# Sequence variation in a helical minibinder against a *Streptomyces* serine/threonine protein kinase

The target was a serine/threonine protein kinase from an unclassified *Streptomyces*; the sequence used may be only one domain of it. Enzymes of this class transfer phosphate from ATP to serine or threonine residues of proteins.

Target sequence: MIFKGSCGAGYRQQDTFPLGDNQGVSGAGVLFLYYNGSNGTNYAILRRDSRFKVTDGMGVSLKDNAGNGVADGQRAYTQFAGPVYLKAPGRCVQVRGTVTGYWLTENSTYLDKEHDGGSGWVHCG

The site combined two kinds of surface. One was largely apolar, formed by F3, I45, Y77, F80 and P83 of the target. The other was basic, with R47, R48, R51 and K53 close together. Exposed backbone in the loops around F3 to S6 and T78 to P83 offered further hydrogen-bonding groups.

The binder was a 65-residue helical minibinder.

Starting sequence: NSEEQAKEQIKILQEIFEEYLPKMSKKGKKKYKELLKLKKQGMDAEELRKEMDKALNEVEEEILN

Folding the sequences together gives this model.
Amino acid sequence: MIFKGSCGAGYRQQDTFPLGDNQGVSGAGVLFLYYNGSNGTNYAILRRDSRFKVTDGMGVSLKDNAGNGVADGQRAYTQFAGPVYLKAPGRCVQVRGTVTGYWLTENSTYLDKEHDGGSGWVHCG
Amino acid sequence: NSEEQAKEQIKILQEIFEEYLPKMSKKGKKKYKELLKLKKQGMDAEELRKEMDKALNEVEEEILN
Repeated sequence: MIFKGSCGAGYRQQDTFPLGDNQGVSGAGVLFLYYNGSNGTNYAILRRDSRFKVTDGMGVSLKDNAGNGVADGQRAYTQFAGPVYLKAPGRCVQVRGTVTGYWLTENSTYLDKEHDGGSGWVHCG
Repeated sequence: NSEEQAKEQIKILQEIFEEYLPKMSKKGKKKYKELLKLKKQGMDAEELRKEMDKALNEVEEEILN
């Protein structure tokens, strides 16, 4: 699922990072990373896959390589975590996310699992 | 969780609701309209964010069976 303009004017999508060991088909969640070149701000959001039932929250974090970071997450979240904003012009950033639940297509026989993932240092200016 | 963050999250939740509208039941559409009315009446943004998240989860369960 893709956000259309929810990140505001000036933001351009930079990357996506699926959570878990998904082979590129789909993850339990997908991290979206945007950047606004006019103010040097990174924007990150974690969106769950529509077929993944969230049972114990979602979280997203964004940090730069100068020791700054922001995060959002609560156990009550079932649709997305974030957005989070980090001004980091010319600096590398790293985005990470987590979501706990089960796939609707297999959930009658499976226990909740935590899926996490993220990037390495990216967009280093 | 600031009030500003909750308001942005409500905007995102509205966009998701709008994507589901063609498939939502009349009951689901009525619930969404009630939530929008509460927003206009000044419901606490953090509370509204949680209520909208919950309502969307119920809508998806109905659509997916």

Two of its helices met the target. On helix 1, I12, L13 and I16 lay against the apolar surface around the target's F80, while Q9 hydrogen-bonded to D72 and to the backbone of G82. On helix 3, R49 and D53 met the 77–80 loop, and E60 and E61 formed salt bridges with the target's R48 and K53. The structures were computer models, and the effects on binding were predicted from those modelled interfaces; nothing was measured. Each variant was compared with the best design so far, here called the baseline, and replaced it only when predicted to bind better.

## 1. Y20K

The first substitution replaced Y20, on helix 1 of the binder, with lysine. The tyrosine lay at the margin of the interface, with only slight contact to the target's M1 and S50. One would expect the Y20K variant to bind the target more tightly than the baseline, and it became the new baseline. K20 made no lasting contact with the target in the model, so the contacts do not explain the gain. A charged side chain may simply have suited this exposed margin better than an aromatic one.

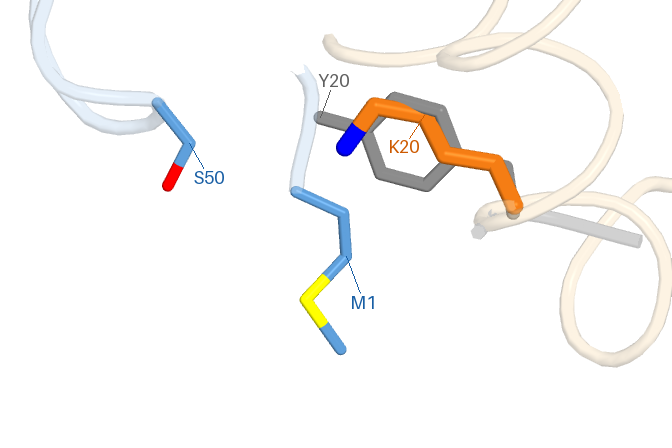
Close-up of Y20K, with the old side chain in gray, the new one in orange and the target's M1 and S50 in blue. These views use one predicted model apiece and draw its polar contacts as dashes; only those that persist from model to model count as bonds in the text.

## 2. E8Q + K11S

Two substitutions on helix 1 were made together. E8 rested against the target's P83 and Y85 and hydrogen-bonded to Y85, whereas K11 had no lasting contact. As a result of E8Q + K11S, affinity toward the target was predicted to be gained, and the pair was carried forward. Q8 kept its contacts with P83 and Y85 and added a hydrogen bond to the backbone of S6; S11 only grazed G5. Nearby, I12 and E15 both reached F3, and E15 hydrogen-bonded to the backbone of G5. The new bond from Q8 is a plausible contributor, since an uncharged amide can still hydrogen-bond, but the two substitutions were not separated.

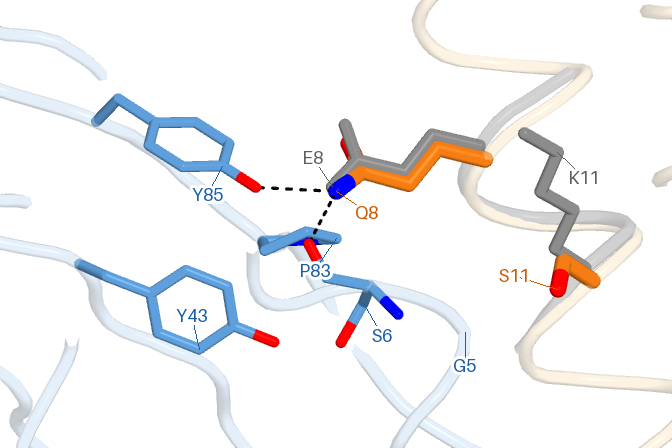
Close-up of E8Q and K11S, with the target's G5, S6, Y43, P83 and Y85.

## 3. E15H

E15, on helix 1, touched the target's F3 and K4 and hydrogen-bonded to the backbone of K4 and G5. Histidine was substituted for it. When E15H was introduced into the baseline, predicted binding to the target was left essentially unchanged, and the baseline stood. H15 kept the contact with F3 but lost the hydrogen bonds, and Q8 and I12 both drew away from S6. I16 gained a contact with R47. From the losses alone, a drop in predicted affinity might have been expected, so the contacts do not fully account for the neutral result.

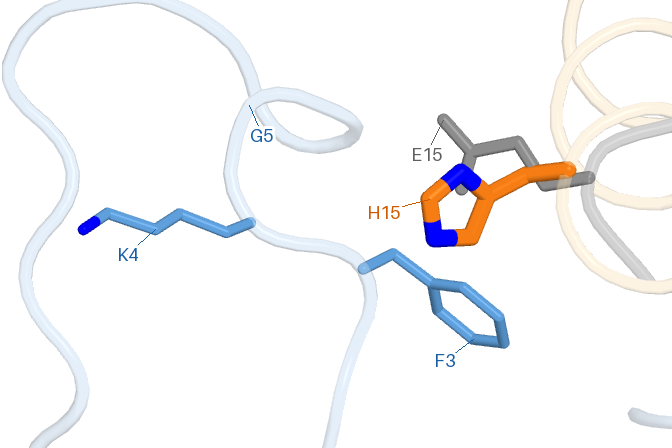
Close-up of E15H, with the target's F3, K4 and G5.

## 4. Q8L + N57L

This variant placed leucine at two polar positions. Q8 hydrogen-bonded to the target's Y85 and to the backbone of S6, and also touched S6, P83 and Y85; N57, on helix 3, lay against T78. Following Q8L + N57L, the target was predicted to be bound as well as by the baseline, which was retained. L8 kept only S6 and P83, without hydrogen bonds, while L57 touched both K53 and T78. R49 also lost its hydrogen bond to the backbone of F80. Added apolar contact may have offset the lost polar ones, although the pair does not show what either leucine did alone.

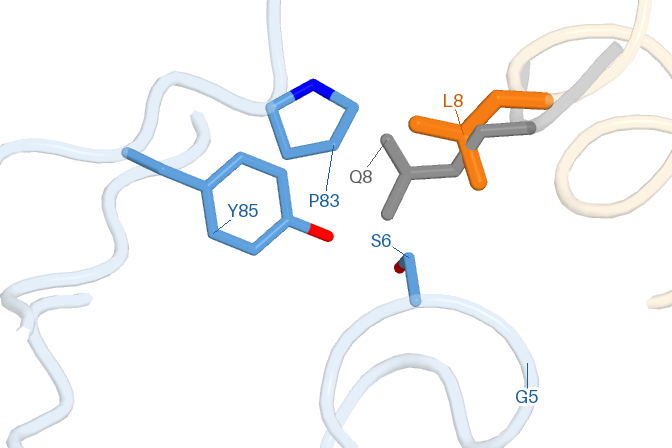
Close-up of Q8L, with the target's G5, S6, P83 and Y85.

## 5. G28Q + R49L

G28, on helix 2, was away from the target. R49, on helix 3, lay against the target's Y77 and F80 and hydrogen-bonded to the backbone of F80. Under G28Q + R49L, the predicted affinity of the binder moved downward, and the baseline was kept. Q28 remained out of contact, and L49 touched only Y77. Elsewhere, Q9 lost its hydrogen bond to D72 and I16 its contact with F80, though I12 gained I45. Leucine cannot replace the polar interactions of arginine, which may have contributed, but the effect of R49L was not isolated from that of G28Q.

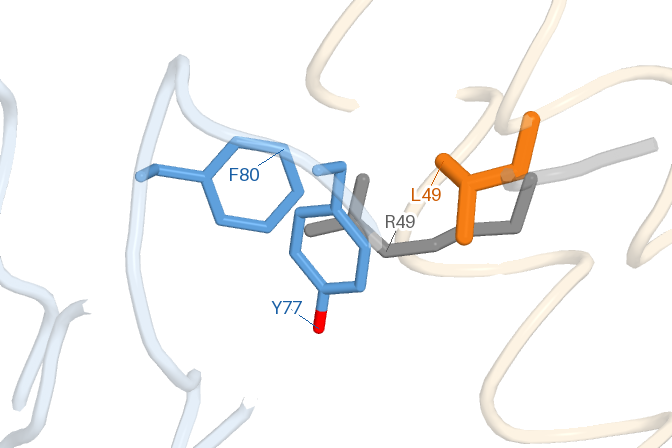
Close-up of R49L, with the target's Y77 and F80.

## 6. Q9H

Q9, on helix 1, touched the target's F80 and hydrogen-bonded to D72 and to the backbone of G82. It was replaced by histidine. For the binder in complex with the target, Q9H was predicted to be an affinity-reducing change, so the baseline did not move. H9 kept F80 and the bond to G82 and added contact with Y77, but lost the bond to D72. Q8 also lost its interactions with S6, and R49 its contact with Y77. The bulkier ring may have fitted less well here, at the expense of neighbouring contacts.

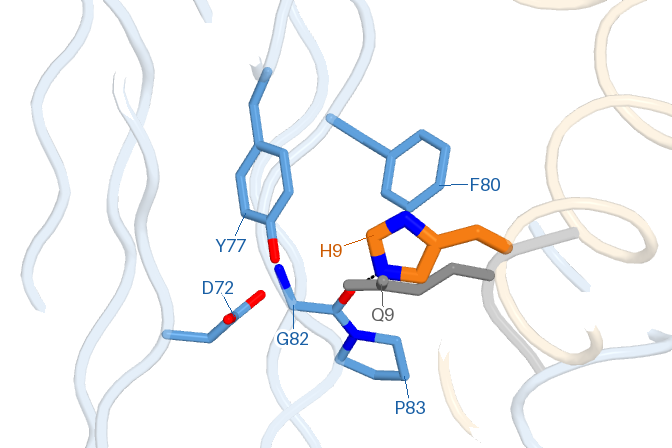
Close-up of Q9H, with the target's D72, Y77, F80, G82 and P83.

## 7. Q9D + R49Y

The same Q9 was next changed to aspartate, together with R49 to tyrosine. In the baseline, Q9 bonded to D72 and the backbone of G82, and R49 to the backbone of F80; both side chains also touched F80. One would expect the Q9D + R49Y variant to bind the target far more weakly than the baseline, which was retained. The model could not place this binder reliably, so no new contacts can be described. Aspartate would have brought a negative charge towards the target's acidic D72, a plausible source of repulsion, but the share of each substitution is unknown.

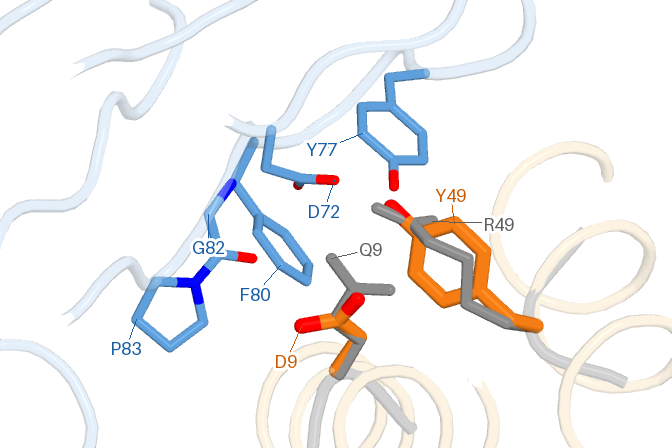
Close-up of Q9D and R49Y laid onto the earlier design's pose, with the target's D72, Y77, F80, G82 and P83.

## 8. D53E

D53, on helix 3, lay against the target's Y77, T78 and Q79. Its side chain hydrogen-bonded to T78, including the backbone there, and its own backbone also bonded to T78. Glutamate was substituted for it. As a result of D53E, affinity was predicted to be gained, and the variant became the baseline. E53 kept the same neighbours, and its side chain hydrogen-bonded to the backbone of both T78 and Q79. E15 gained bonds to the backbone of F3 and S6, and I12 reached I45, while Q9 lost its bond to D72. The longer side chain, with its charge unchanged, may have suited this loop better.

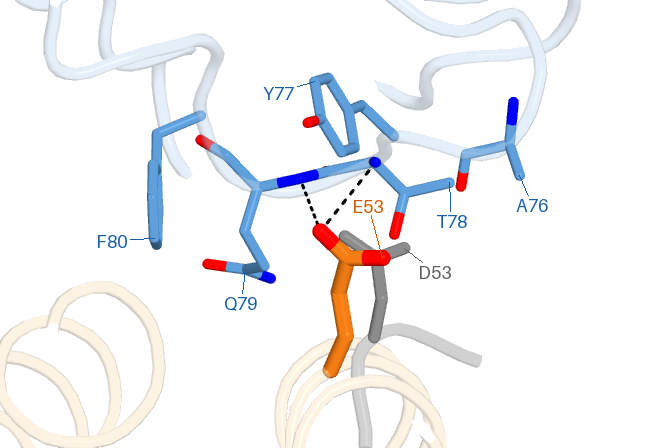
Close-up of D53E, with the target's A76, Y77, T78, Q79 and F80.

## 9. S11E

S11, on helix 1, made only slight contact with the target's S6. It was changed to glutamate. When S11E was introduced into the baseline, predicted binding was left essentially unchanged, and the baseline stood. E11 had no lasting contact with the target, and the only other difference was that I16 lost I2. The position appears to lie too far out for its side chain to matter much.

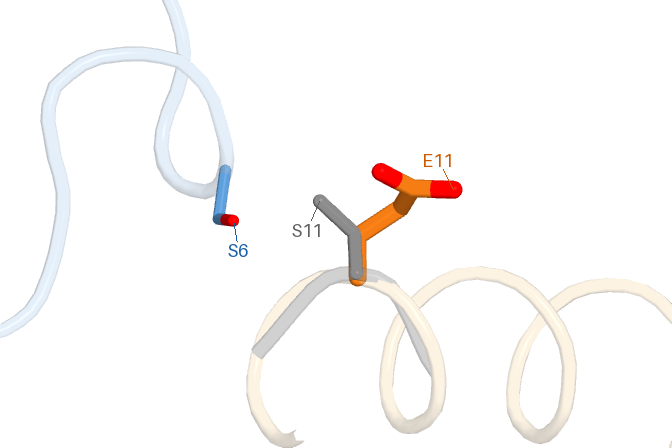
Close-up of S11E, with the target's S6.

## 10. N57D

By this stage N57, on helix 3, hydrogen-bonded to the target's R48, T78 and Q79. Aspartate was substituted for it. Following N57D, the target was predicted to be bound as well as by the baseline, which was kept. D57 formed a salt bridge with R48 and retained the bonds to T78 and Q79, but E15 lost its bond to the backbone of F3. The added negative charge may have brought little because E60 already paired with R48.

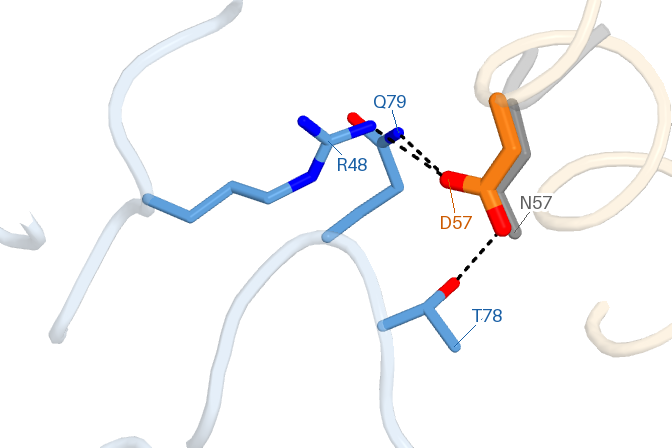
Close-up of N57D, with the target's R48, T78 and Q79.

## 11. E60A

E60, on helix 3, formed a salt bridge with the target's R48, touched S50 and hydrogen-bonded to Q79. It was truncated to alanine. Under E60A, the predicted affinity of the binder moved sharply downward, and the baseline was retained. The model gave no trustworthy placement for the variant, so its contacts cannot be read. Alanine can supply neither the charge nor the hydrogen bond, which probably explains much of the predicted loss.

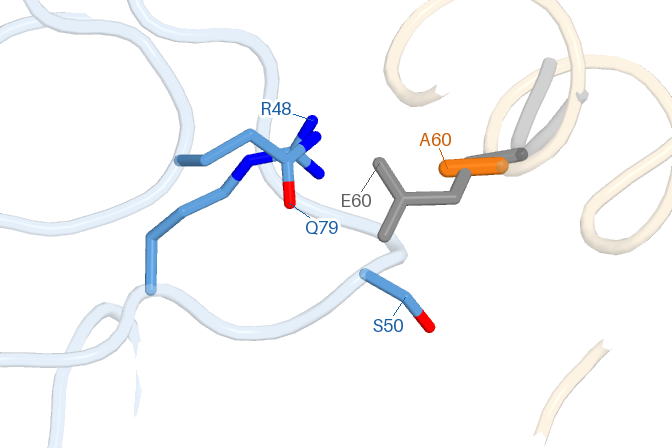
Close-up of E60A laid onto the earlier design's pose, with the target's R48, S50 and Q79.

## 12. E53F + E60N

Two acidic residues of helix 3 were replaced together. E53 lay against the target's Y77, T78 and Q79 and hydrogen-bonded to the backbone of the last two; E60 held R48, S50 and Q79 as before. For the binder in complex with the target, E53F + E60N was predicted to be a strongly affinity-reducing change, and the baseline stood. Again the binder could not be placed with confidence. Both substitutions removed a negative charge facing a polar or basic part of the target, which may underlie the predicted loss, but their effects cannot be divided.

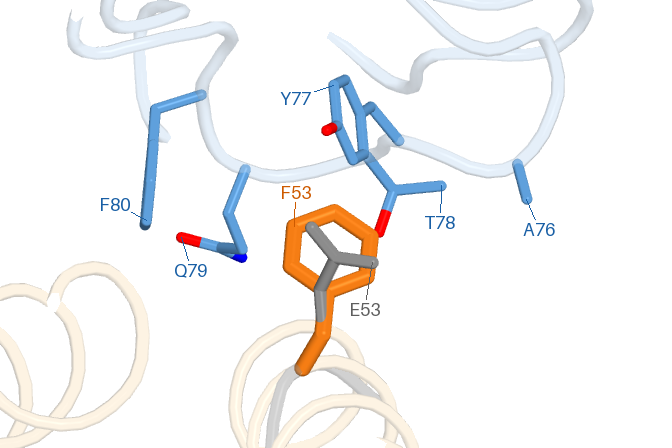
Close-up of E53F laid onto the earlier design's pose, with the target's A76, Y77, T78, Q79 and F80.

## 13. L56P

L56, on helix 3, lay against the target's Q79. It was replaced by proline. One would expect the L56P variant to bind the target far more weakly than the baseline, which was kept. P56 had only marginal contact with R48. Q9 lost its hydrogen bond to Y77 and E15 its bond to the backbone of F3, while K20 came near R48, a like charge, and bonded to Q79. Proline is poorly tolerated within helices, so disturbance of helix 3 is a likelier cause than the loss of one leucine contact.

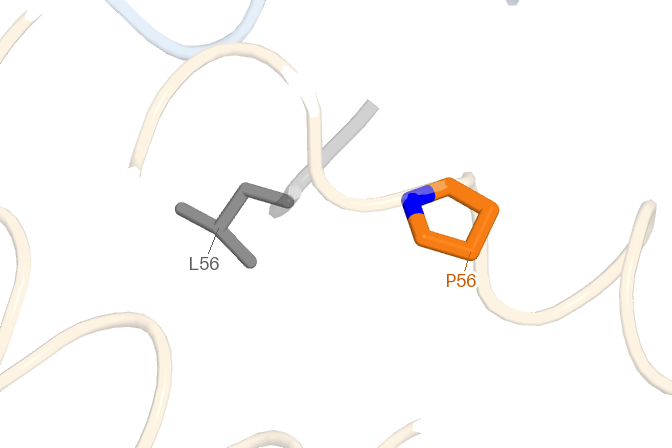
Close-up of L56P, with the old binder laid onto the new pose and no target residue close enough to be drawn.

## 14. E19D

E19, on helix 1, formed a salt bridge with the target's R47. It was shortened to aspartate. As a result of E19D, affinity was predicted to be neither gained nor lost, and the baseline remained. D19 no longer paired with R47 and made only slight contact with I2, which I16 no longer touched. The shorter side chain probably lacked the reach for R47, and that salt bridge seems to have added little.

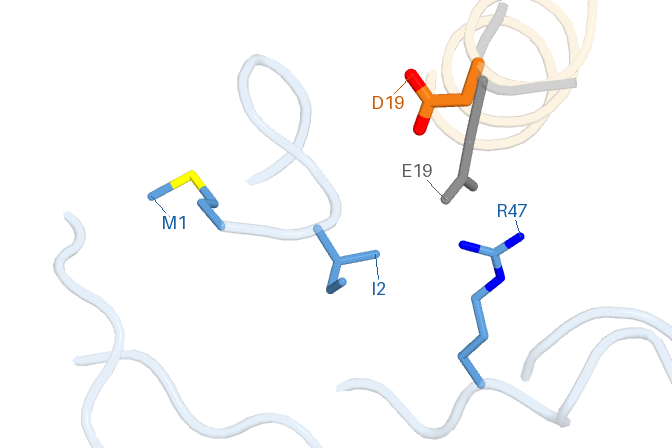
Close-up of E19D, with the target's M1, I2 and R47.

## 15. E60G

E60 was varied once more, now to glycine. In the baseline it still paired with the target's R48, touched S50 and hydrogen-bonded to Q79. When E60G was introduced, predicted binding was greatly weakened, and the baseline was unchanged. No reliable placement was obtained. Glycine, like alanine, offers no side chain able to pair with R48, and its flexibility may also have loosened the helix.

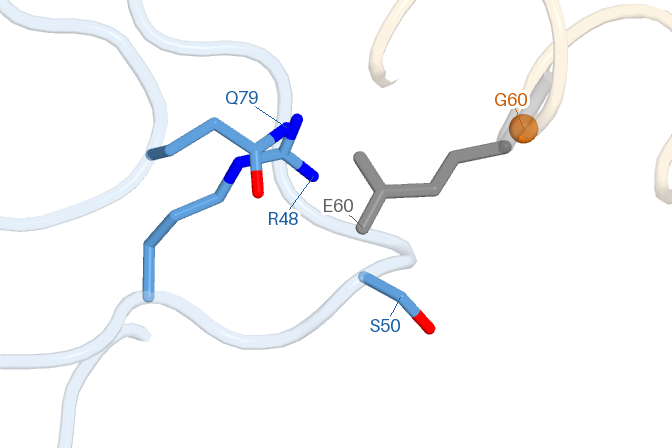
Close-up of E60G laid onto the earlier design's pose, with the target's R48, S50 and Q79.

## 16. Q8F + E15Y

Two polar residues of helix 1 were exchanged for aromatic ones. Q8 hydrogen-bonded to the target's Y85 and to the backbone of S6, and touched P83 and Y85. E15 hydrogen-bonded to S6 and to the backbone from F3 to S6, and touched F3 and S6. Following Q8F + E15Y, the target was predicted to be bound worse than by the baseline, which was retained. F8 touched Y43 and P83, and Y15 only F3; I16 lost I2, and E53 lost Y77 and T78. The loss of hydrogen bonds along the F3–S6 segment may have outweighed the aromatic contacts, though neither substitution was tested alone.

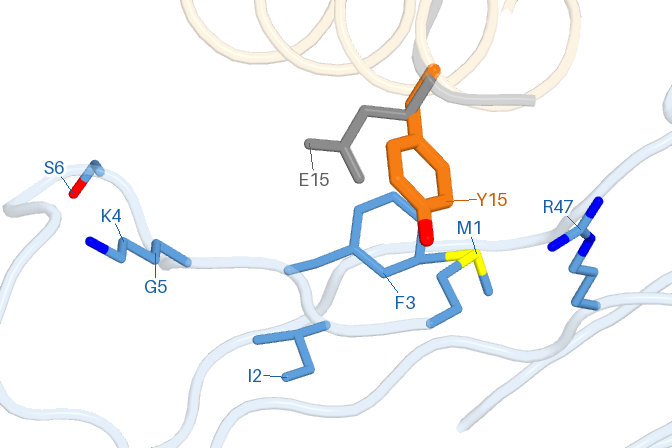
Close-up of E15Y, with the target's M1, I2, F3, K4, G5, S6 and R47.

## The final design

The best design overall was the one reached with D53E, which also carried Y20K, E8Q and K11S. It was predicted to bind far better than the starting design.

Final sequence: NSEEQAKQQISILQEIFEEKLPKMSKKGKKKYKELLKLKKQGMDAEELRKEMEKALNEVEEEILN

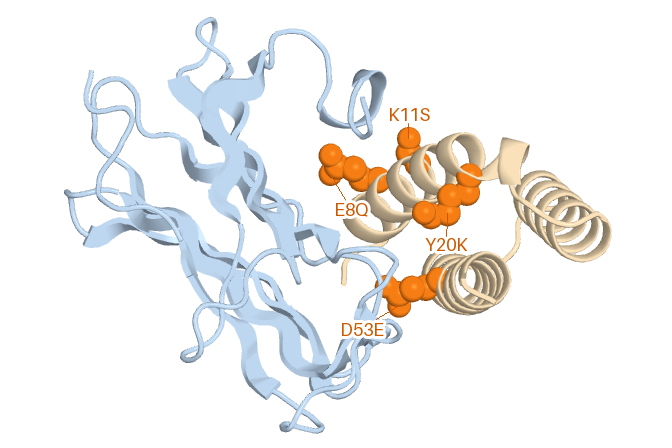
The whole final complex, with the target in pale blue, the binder in pale orange and the side chains that differ from the start shown as orange spheres.

## What this target wants from a binder

The predictions favored a binder whose two helices divided the work. On helix 1, I12, L13 and I16 supplied apolar side chains to the surface around the target's F80; none of them was varied, so their importance is inferred from contacts alone. On the same helix, position 9 favored glutamine: histidine was predicted to be worse, and aspartate formed part of a much worse pair.

Positions 8 and 15 faced the F3–S6 segment and the P83–Y85 edge. Polar side chains able to hydrogen-bond served well there, yet neither position was strict, since Q8L (with N57L) and E15H were predicted to be neutral. Large aromatics at both positions together are better avoided.

On helix 3, position 60 gave the clearest lesson. The predictions favored a glutamate there, facing the target's R48, and neither alanine nor glycine was an acceptable replacement. At position 53, glutamate was favored over aspartate, while phenylalanine appeared only in a pair predicted to be far worse. Arginine is the safer choice at position 49, although its replacements were never tested alone. Position 57 tolerated asparagine or aspartate, and also leucine when paired with Q8L. Proline at position 56 should be avoided.

Positions 11 and 19 left room for other needs, such as solubility. Lysine was favored over tyrosine at position 20, but it ended near the target's R47, a like charge, so an uncharged polar residue there would be a reasonable, untested alternative.